Interviewer: The starting design is an antibody Fv against DNA polymerase subunit beta from the TACK group, possibly just one domain of it.

Target: MLKEWRAWVSRIARVVGELVPSPEVYVIGSVVRGDYVGGNDVDILIVSKHVPEDLRGRGVVKALIEERANLPYYHPFEIHVLRPEEVEYYIRRAGSAVIRVK

Starting design: VH: QVQLVQSGAEVKKPGASVKVSCKASGYTFTRSGIHWVRQAPGQGLEWMGYINPNSGDTKYAQNFQDRVTMTRDTSISTAYMELSRLRSDDTAVYYCAREGYKVGPGFLDYWGQGTTVTVSS VL: DIVMSQSPSSLSASVGDRVTITCKSSQSLTQYFDNLHALAWYQQKPGKSPKLLIYWGFLRASGVPDRFSGSGSGTDFTLTISSLQPEDFATYYCQQSYSGITFGQGTKLEIK

Computed backbone of the complex, before any changes:
């Protein structure tokens, strides 16, 4: 899965476009730098001003994304559903290993 | 692959009880709620309640609150619905249905074949 | 208690027709996001169990043909069959899951 992460992220981004209003999608992690050594997770940030503050709603949407993208039970993608004001925390911790895909 | 198989048809007299079973296969039984829905002849669908198979917690529709009991046996992946003090207007097809964890709370993605219960005086 | 009202109660249509069935709830079903509604559509053929067609107001369940679509928001919802096929003659139910579960009374779709 990690070597093909761009194809999976493209599928995830398409599903996000169906479920989340006005979304932005970012990928964070060592795979952005070409590091495919095992054990690494890929953080996917799904950002929208329409994301509710309620964590239960975010969990529902995360589960729908995983189902409709046909992610296997075990997968390396950490999906985060975020409001715009929350995104800086993740980007700051990732340094410059960030790309925008949607 | 997902299958819900219900017990056979029942004929009962007014005042009796009926217990319908629903055996699940093809998925992890404890991950999905089991709902019970009935349909009187020529009528629409009426929700009766649900059970969380993991905890055993139940929620019943107000109209059935004092007559229905929903239970499960996780060792055989089977849910049960018992309706007591039967009346002739309880004549219906009784369905079990799975609340799919992939579709979300309250959406019923797989249904049993139905169990006909006839209550005649 | 959320009341679900379907319209029409029955209709006749021909193969190839575009068919629209409506469902109205007594309160808003919008949940979490503006485009997610606690609303499902089911198809039931005589002597058979109901089959989930649409969930969250617009998402097609697995194996449901593209000719079925759900739309609407808030309290007003529509199931559309874009080109009616012989196997689509059935009774259709809407269902809310916002608070408890309530079904509409059903819409019987018959061959003209």
């Amino acid at each position: 899965m990690l070597k093909e992460w761009r194809a999976w992220v493209s599928r995830i981004a398409r599903v996000v476009g169906e479920l989340v209003p006005s979304p932005e999608v970012y990928v964070i992690g060592s795979v952005v730098r070409g590091d495919y050594v095992g054990g690494n997770d890929v953080d996917i940030l799904i950002v929208s001003k329409h994301v509710p503050e309620d964590l239960r709603g975010r969990g529902v949407v995360k589960a729908l994304i995983e189902e409709r993208a046909n992610l296997p039970y075990y997968h390396p993608f950490e999906i985060h559903v975020l409001r715009p004001e929350e995104v800086e925390y993740y980007i700051r911790r990732a340094g410059s290993a960030v790309i925008r895909v949607k | 692959q997902v299958q819900l198989v219900q017990s056979g048809a029942e004929v009962k007299k007014p005042g009796a009880s009926v217990k319908v079973s629903c055996k699940a296969s093809g998925y992890t039984f404890t991950r999905s709620g089991i709902h019970w829905v009935r349909q009187a002849p020529g009528q629409g669908l009426e929700w009766m309640g649900y059970i969380n198979p993991n905890s055993g917690d139940t929620k019943y529709a107000q109209n059935f609150q004092d007559r229905v009991t929903m239970t499960r046996d996780t060792s055989i992946s089977t849910a049960y619905m018992e309706l007591s003090r039967l009346r002739s207007d309880d004549t219906a097809v009784y369905y079990c249905a799975r609340e799919g964890y992939k579709v979300g709370p309250g959406f019923l993605d797989y249904w049993g074949q139905g169990t006909t219960v006839t209550v005649s005086s | 208690d959320i009341v679900m009202s379907q319209s029409p109660s029955s209709l006749s249509a021909s193969v190839g027709d575009r068919v629209t069935i409506t469902c109205k709830s007594s309160q808003s079903l919008t949940q979490y996001f503006d485009n997610l509604h606690a609303l499902a559509w089911y198809q039931q053929k005589p002597g058979k169990s109901p089959k989930l067609l649409i969930y969250w107001g617009f998402l097609r369940a697995s194996g449901v043909p593209d000719r079925f679509s759900g739309s609407g928001s808030g309290t007003d919802f529509t199931l559309t069959i874009s080109s009616l096929q012989p196997e689509d003659f059935a009774t259709y139910y809407c269902q809310q899951s916002y608070s408890g579960i309530t079904f509409g009374q059903g819409t019987k779709l018959e061959i003209k």

How does the antibody sit?

Designer: Mostly on its light chain. Binder residues carry HC or LC for heavy or light chain, unprefixed residues are the target's, and numbering is sequential along each chain. In CDR-L1, LC F33 lies against V20, P21, V51, P52 and V61. LC Y32, LC W56 and LC L59 cover helical surface including V60, L64 and L19. LC Y55 and the backbone of LC R60 hydrogen-bond to R68, while HC K102 forms a salt bridge with E67.

All structures and binding changes here are computed rather than measured, reflecting how a structure prediction model rates each variant's interface. Each design is compared with the template, meaning the best design so far.

Interviewer: What does HC V103M do, in CDR-H3?

Designer: The valine only grazes L64. The replacement is predicted to boost binding greatly, and this design becomes the template. Methionine rests against E67, HC Y101 gains contact with Y73, and HC K102 now meets A63 and forms a salt bridge with E66. The longer side chain may help seat the whole loop.

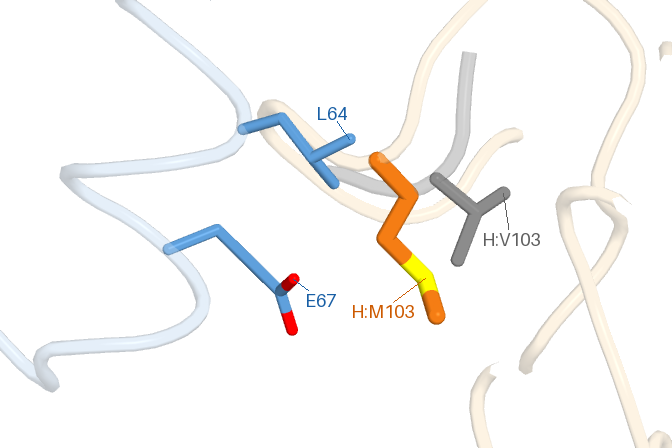
HC V103M beside target L64 and E67, with the old side chain gray, the new one orange and target residues blue. These views use one predicted model apiece and draw its polar contacts as dashes; some don't hold up in repeat predictions, and the text doesn't count them.

Interviewer: How about LC F33H?

Designer: In the template, the phenylalanine touches V20, P21, H50, V51, P52 and V61. With histidine, the modelled interface deteriorates sharply. No reliable pose emerges, but a polar ring probably suits this largely hydrophobic patch poorly.

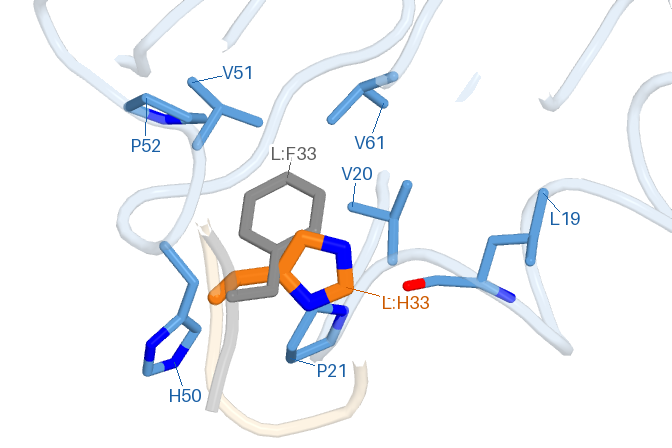
LC F33H with target V20, P21, H50, V51, P52 and V61.

Interviewer: And LC F33I, at that same patch?

Designer: Predicted binding is essentially unchanged, so the template stays. Isoleucine keeps only V20 and P21. Meanwhile, LC D34 hydrogen-bonds to H50, LC N35 bonds to the E18 backbone, and LC L36 reaches L64. These gains may offset the loss of the ring.

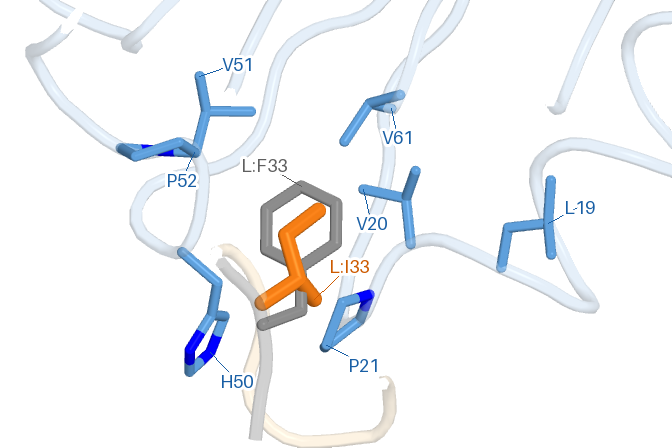
LC F33I with target V20, P21, H50, V51, P52 and V61.

Interviewer: What happens with LC W56G, in CDR-L2?

Designer: The tryptophan covers V60 and L64. Glycine is predicted to destabilize the complex severely, and the antibody cannot be placed with confidence. Removing the side chain likely uncovers that hydrophobic helix surface and may also loosen the loop.

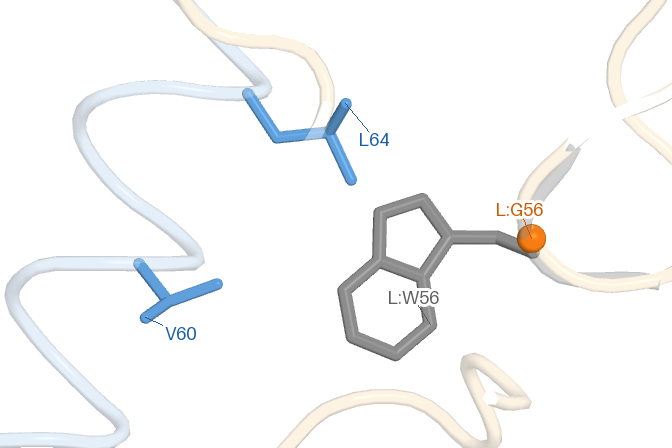
LC W56G laid onto the template's pose, with target V60 and L64.

Interviewer: What about HC D109W?

Designer: This CDR-H3 aspartate has no consistent contact with the target. The predicted effect is neutral, and the replacement is not kept. Tryptophan finds no lasting partner either, so the position seems to lie outside the interface.

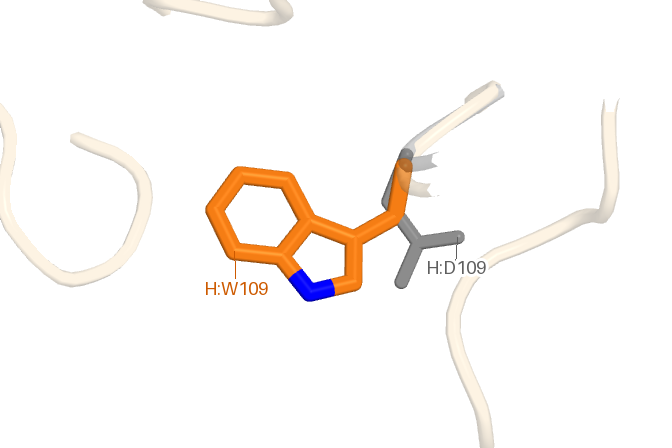
HC D109W, with no target residue near enough to be drawn.

Interviewer: How does LC Y32L fare?

Designer: The tyrosine lies over G57 and V60. The modelled interface holds steady, and the template keeps tyrosine. Leucine touches the same residues, suggesting that this spot needs nonpolar cover more than a ring or a hydroxyl.

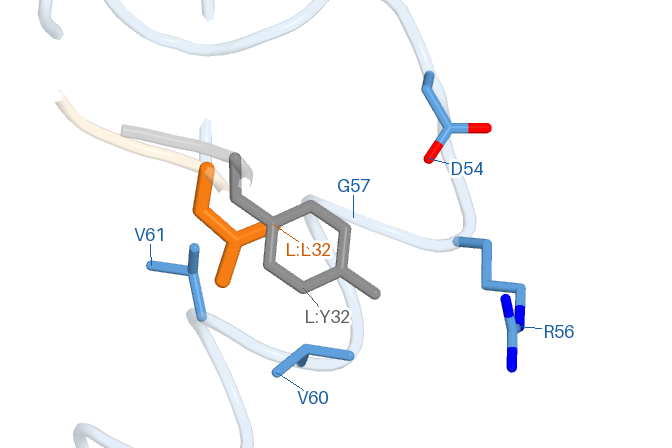
LC Y32L with target D54, R56, G57, V60 and V61.

Interviewer: What does HC K102W do?

Designer: The lysine runs along A63, E66 and E67, pairing its charge with E66. The predicted effect is strongly negative, with no dependable pose to inspect. Tryptophan cannot form the salt bridge, and its rigid bulk may fit badly where a slender chain lay.

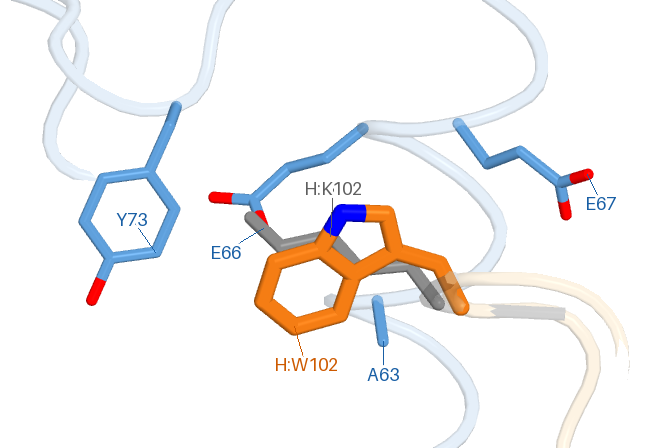
HC K102W with target A63, E66, E67 and Y73.

Interviewer: And LC Y55K, in the framework?

Designer: That tyrosine hydrogen-bonds to E67 and R68 in the template. Lysine is predicted to diminish binding greatly. Its placement is uncertain, but it presumably gives up those bonds and brings a positive charge close to R68. A framework residue can be as much a part of the interface as a loop residue.

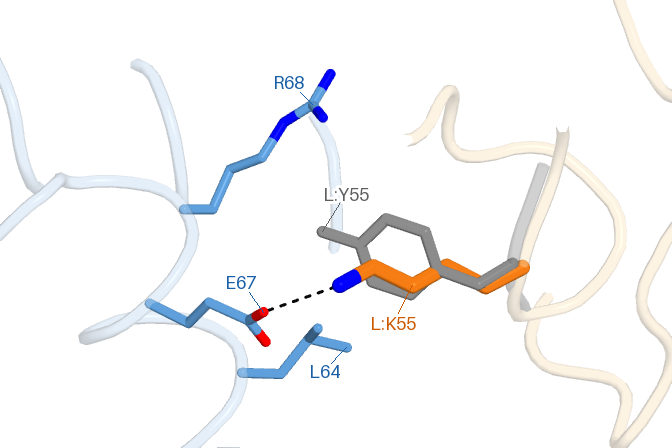
LC Y55K with target L64, E67 and R68.

Interviewer: What comes of LC F33L?

Designer: The phenylalanine still spans V20, P21, H50, V51, P52 and V61. Leucine is predicted to stabilize the complex and enters the template. It sits against V20 and V61, while LC L36 gains L64. The isoleucine design gains that contact too, so it cannot be the whole explanation. Leucine's shape may fit better, reaching V61 while staying nonpolar.

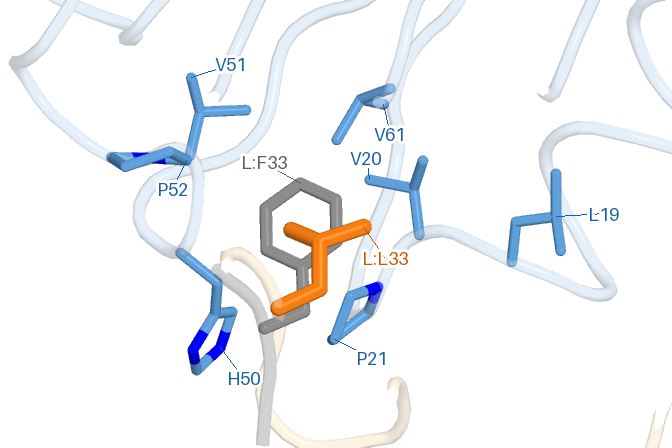
LC F33L with target V20, P21, H50, V51, P52 and V61.

Interviewer: On that template, what about HC K102F?

Designer: The lysine retains its contacts with A63 and E67 and its salt bridge to E66. With phenylalanine, the modelled interface deteriorates badly, and no trustworthy pose results. As with tryptophan, the likely cost is trading a flexible, positive side chain for a neutral ring beside acidic residues.

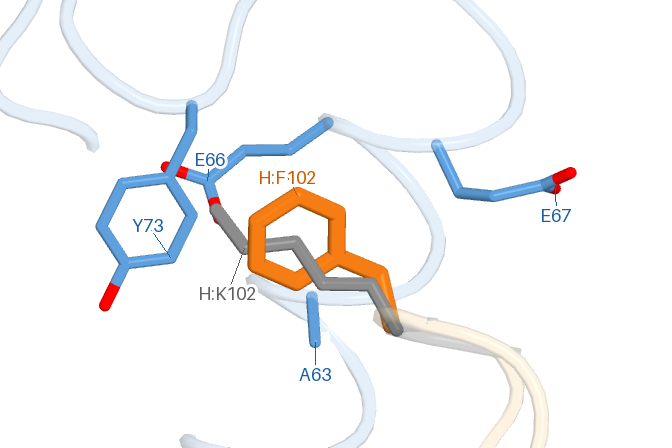
HC K102F with target A63, E66, E67 and Y73.

Interviewer: How does LC N35M compare?

Designer: The asparagine hydrogen-bonds to the backbone of E18 and L19. Predicted binding stays about level, and the template is unchanged. Methionine leans on L19 instead, so nonpolar contact may compensate for the lost bonds.

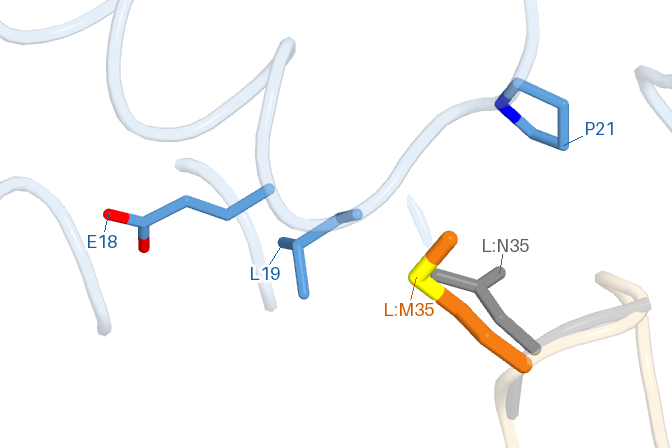
LC N35M with target E18, L19 and P21.

Interviewer: And HC K102R?

Designer: Again the lysine starts against A63, E66 and E67, bridged to E66. Arginine is predicted to boost binding and is carried forward. It preserves those contacts and adds hydrogen bonds to the backbone of L71, P72 and Y73, while its own backbone bonds to that of L64. Its guanidinium group keeps the charge and offers more hydrogen-bond donors, probably letting it engage the helix and the neighbouring loop together.

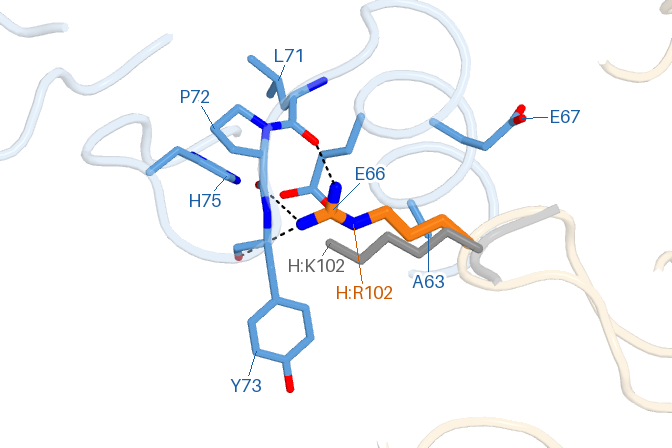
HC K102R with target A63, E66, E67, L71, P72 and Y73.

Interviewer: What does HC M103N do?

Designer: The methionine lies against E67. The predicted effect is negative, so methionine stays. Asparagine only brushes L64 and E67. HC R102 also loses its backbone bond to L64, and LC Y55 no longer rests against E67. Together with the valine result, this suggests that shorter side chains support the surrounding contacts less well.

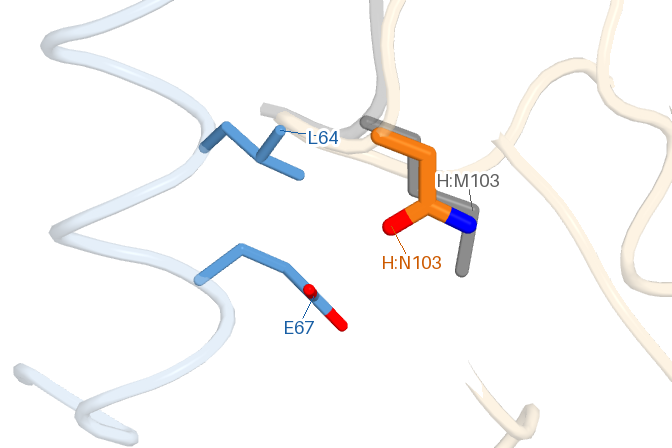
HC M103N with target L64 and E67.

Interviewer: What about LC D34P?

Designer: The aspartate makes only glancing contact with H50. The modelled interface improves, and proline joins the template. Its ring nestles against P21 and H50. It probably offers a better packing surface than a carboxylate, and its restricted backbone may steady CDR-L1.

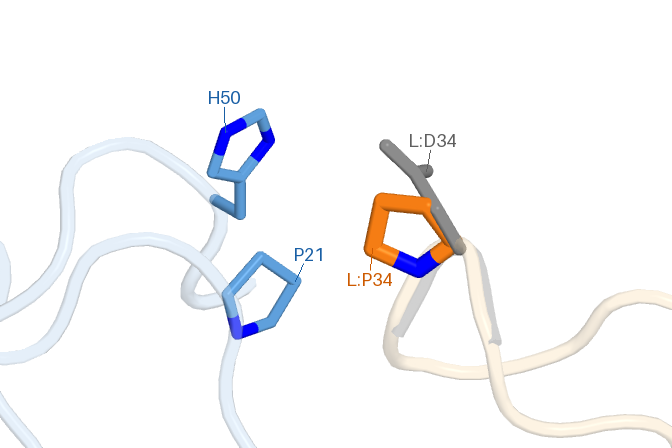
LC D34P with target P21 and H50.

Interviewer: How does HC R102Y fare?

Designer: The arginine holds the helix around E66 and the loop backbone from L71 to Y73. Tyrosine is predicted to destabilize the complex markedly. It still touches A63 and E67, but the salt bridge and hydrogen bonds disappear, as does the packing of LC Y55 against E67. Filling the space is apparently no substitute for charge and hydrogen bonding.

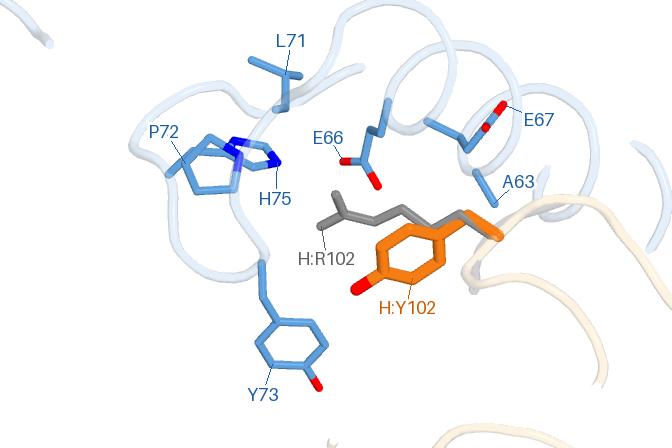
HC R102Y with target A63, E66, E67, L71, P72 and Y73.

Interviewer: And next door, HC Y101L?

Designer: The tyrosine rests against target Y73. Little changes in predicted binding, so the template stands. Leucine merely skims E67, and HC R102 loses its bond to the P72 backbone. The contacts do not explain why these losses cost so little.

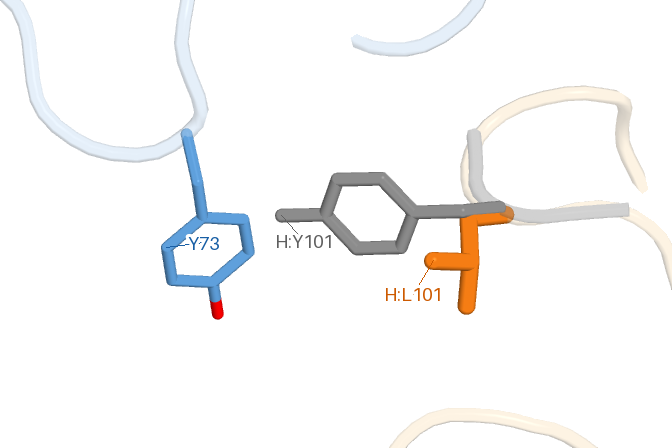
HC Y101L with target Y73.

Interviewer: What happens with LC Y32F?

Designer: The tyrosine still covers G57 and V60. The replacement is predicted neither to boost nor to diminish binding, and is not adopted. Phenylalanine makes the same contacts, supporting the inference from leucine that the hydroxyl is dispensable.

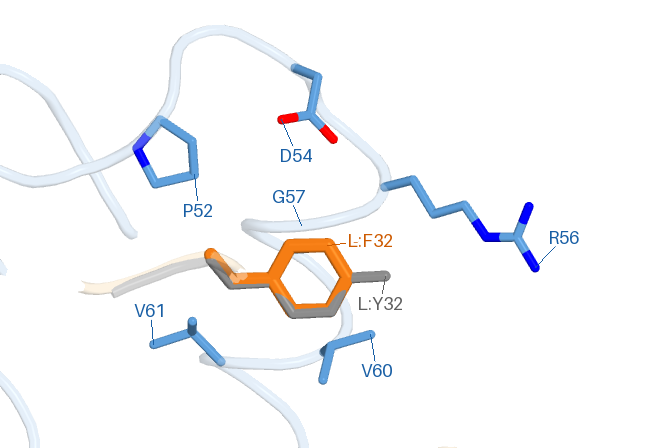
LC Y32F with target P52, D54, R56, G57, V60 and V61.

Interviewer: What about HC R31Y, in CDR-H1?

Designer: The arginine lies against target Y73. The modelled interface rates about the same, and arginine remains. Tyrosine keeps that contact and adds a hydrogen bond to Y73. The bond may simply replace one to water, bringing little net gain.

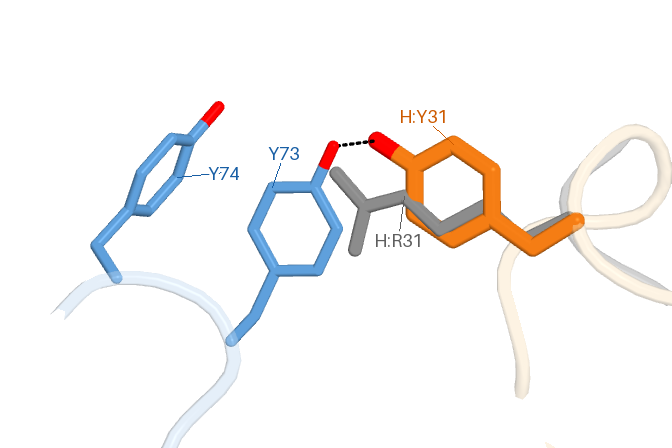
HC R31Y with target Y73 and Y74.

Interviewer: Which design comes out best overall?

Designer: The one carrying HC K102R + HC V103M + LC F33L + LC D34P. Together, these replacements are predicted to boost binding greatly over the start, and the interface is modelled with confidence.

Its sequence is: VH: QVQLVQSGAEVKKPGASVKVSCKASGYTFTRSGIHWVRQAPGQGLEWMGYINPNSGDTKYAQNFQDRVTMTRDTSISTAYMELSRLRSDDTAVYYCAREGYRMGPGFLDYWGQGTTVTVSS VL: DIVMSQSPSSLSASVGDRVTITCKSSQSLTQYLPNLHALAWYQQKPGKSPKLLIYWGFLRASGVPDRFSGSGSGTDFTLTISSLQPEDFATYYCQQSYSGITFGQGTKLEIK

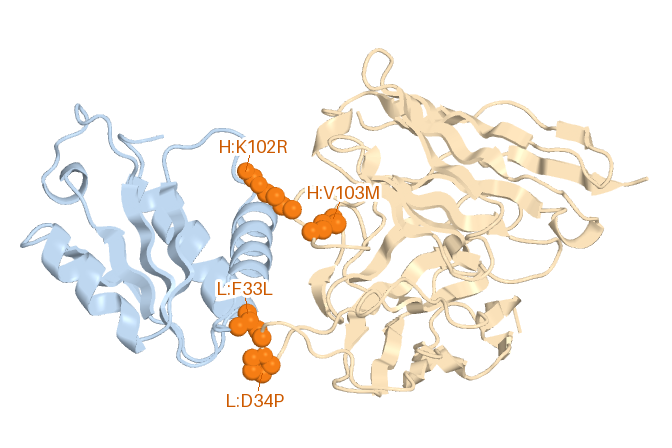
The whole final complex, with the target pale blue, the binder pale orange and side chains that differ from the start as orange spheres.

Interviewer: So what does this target want from a binder?

Designer: Around the acidic E66 and E67, the predictions favor a long, positive side chain at HC 102, preferably arginine, which also reaches the backbone from L71 to Y73. Beside it, they prefer methionine at HC 103 to the shorter valine or asparagine.

On the hydrophobic surface, they favor leucine at LC 33 against V20 and V61, proline at LC 34 against P21 and H50, and keeping LC W56 over V60 and L64. They also favor retaining LC Y55, with its hydrogen bonds to E67 and R68. There is more freedom at LC 32, where tyrosine, leucine and phenylalanine fare alike, and the replacements tried at LC 35, HC 31, HC 101 and HC 109 make little difference.

The choices to avoid, each predicted to diminish binding severely, are aromatic rings at HC 102, histidine at LC 33, lysine at LC 55 and glycine at LC 56.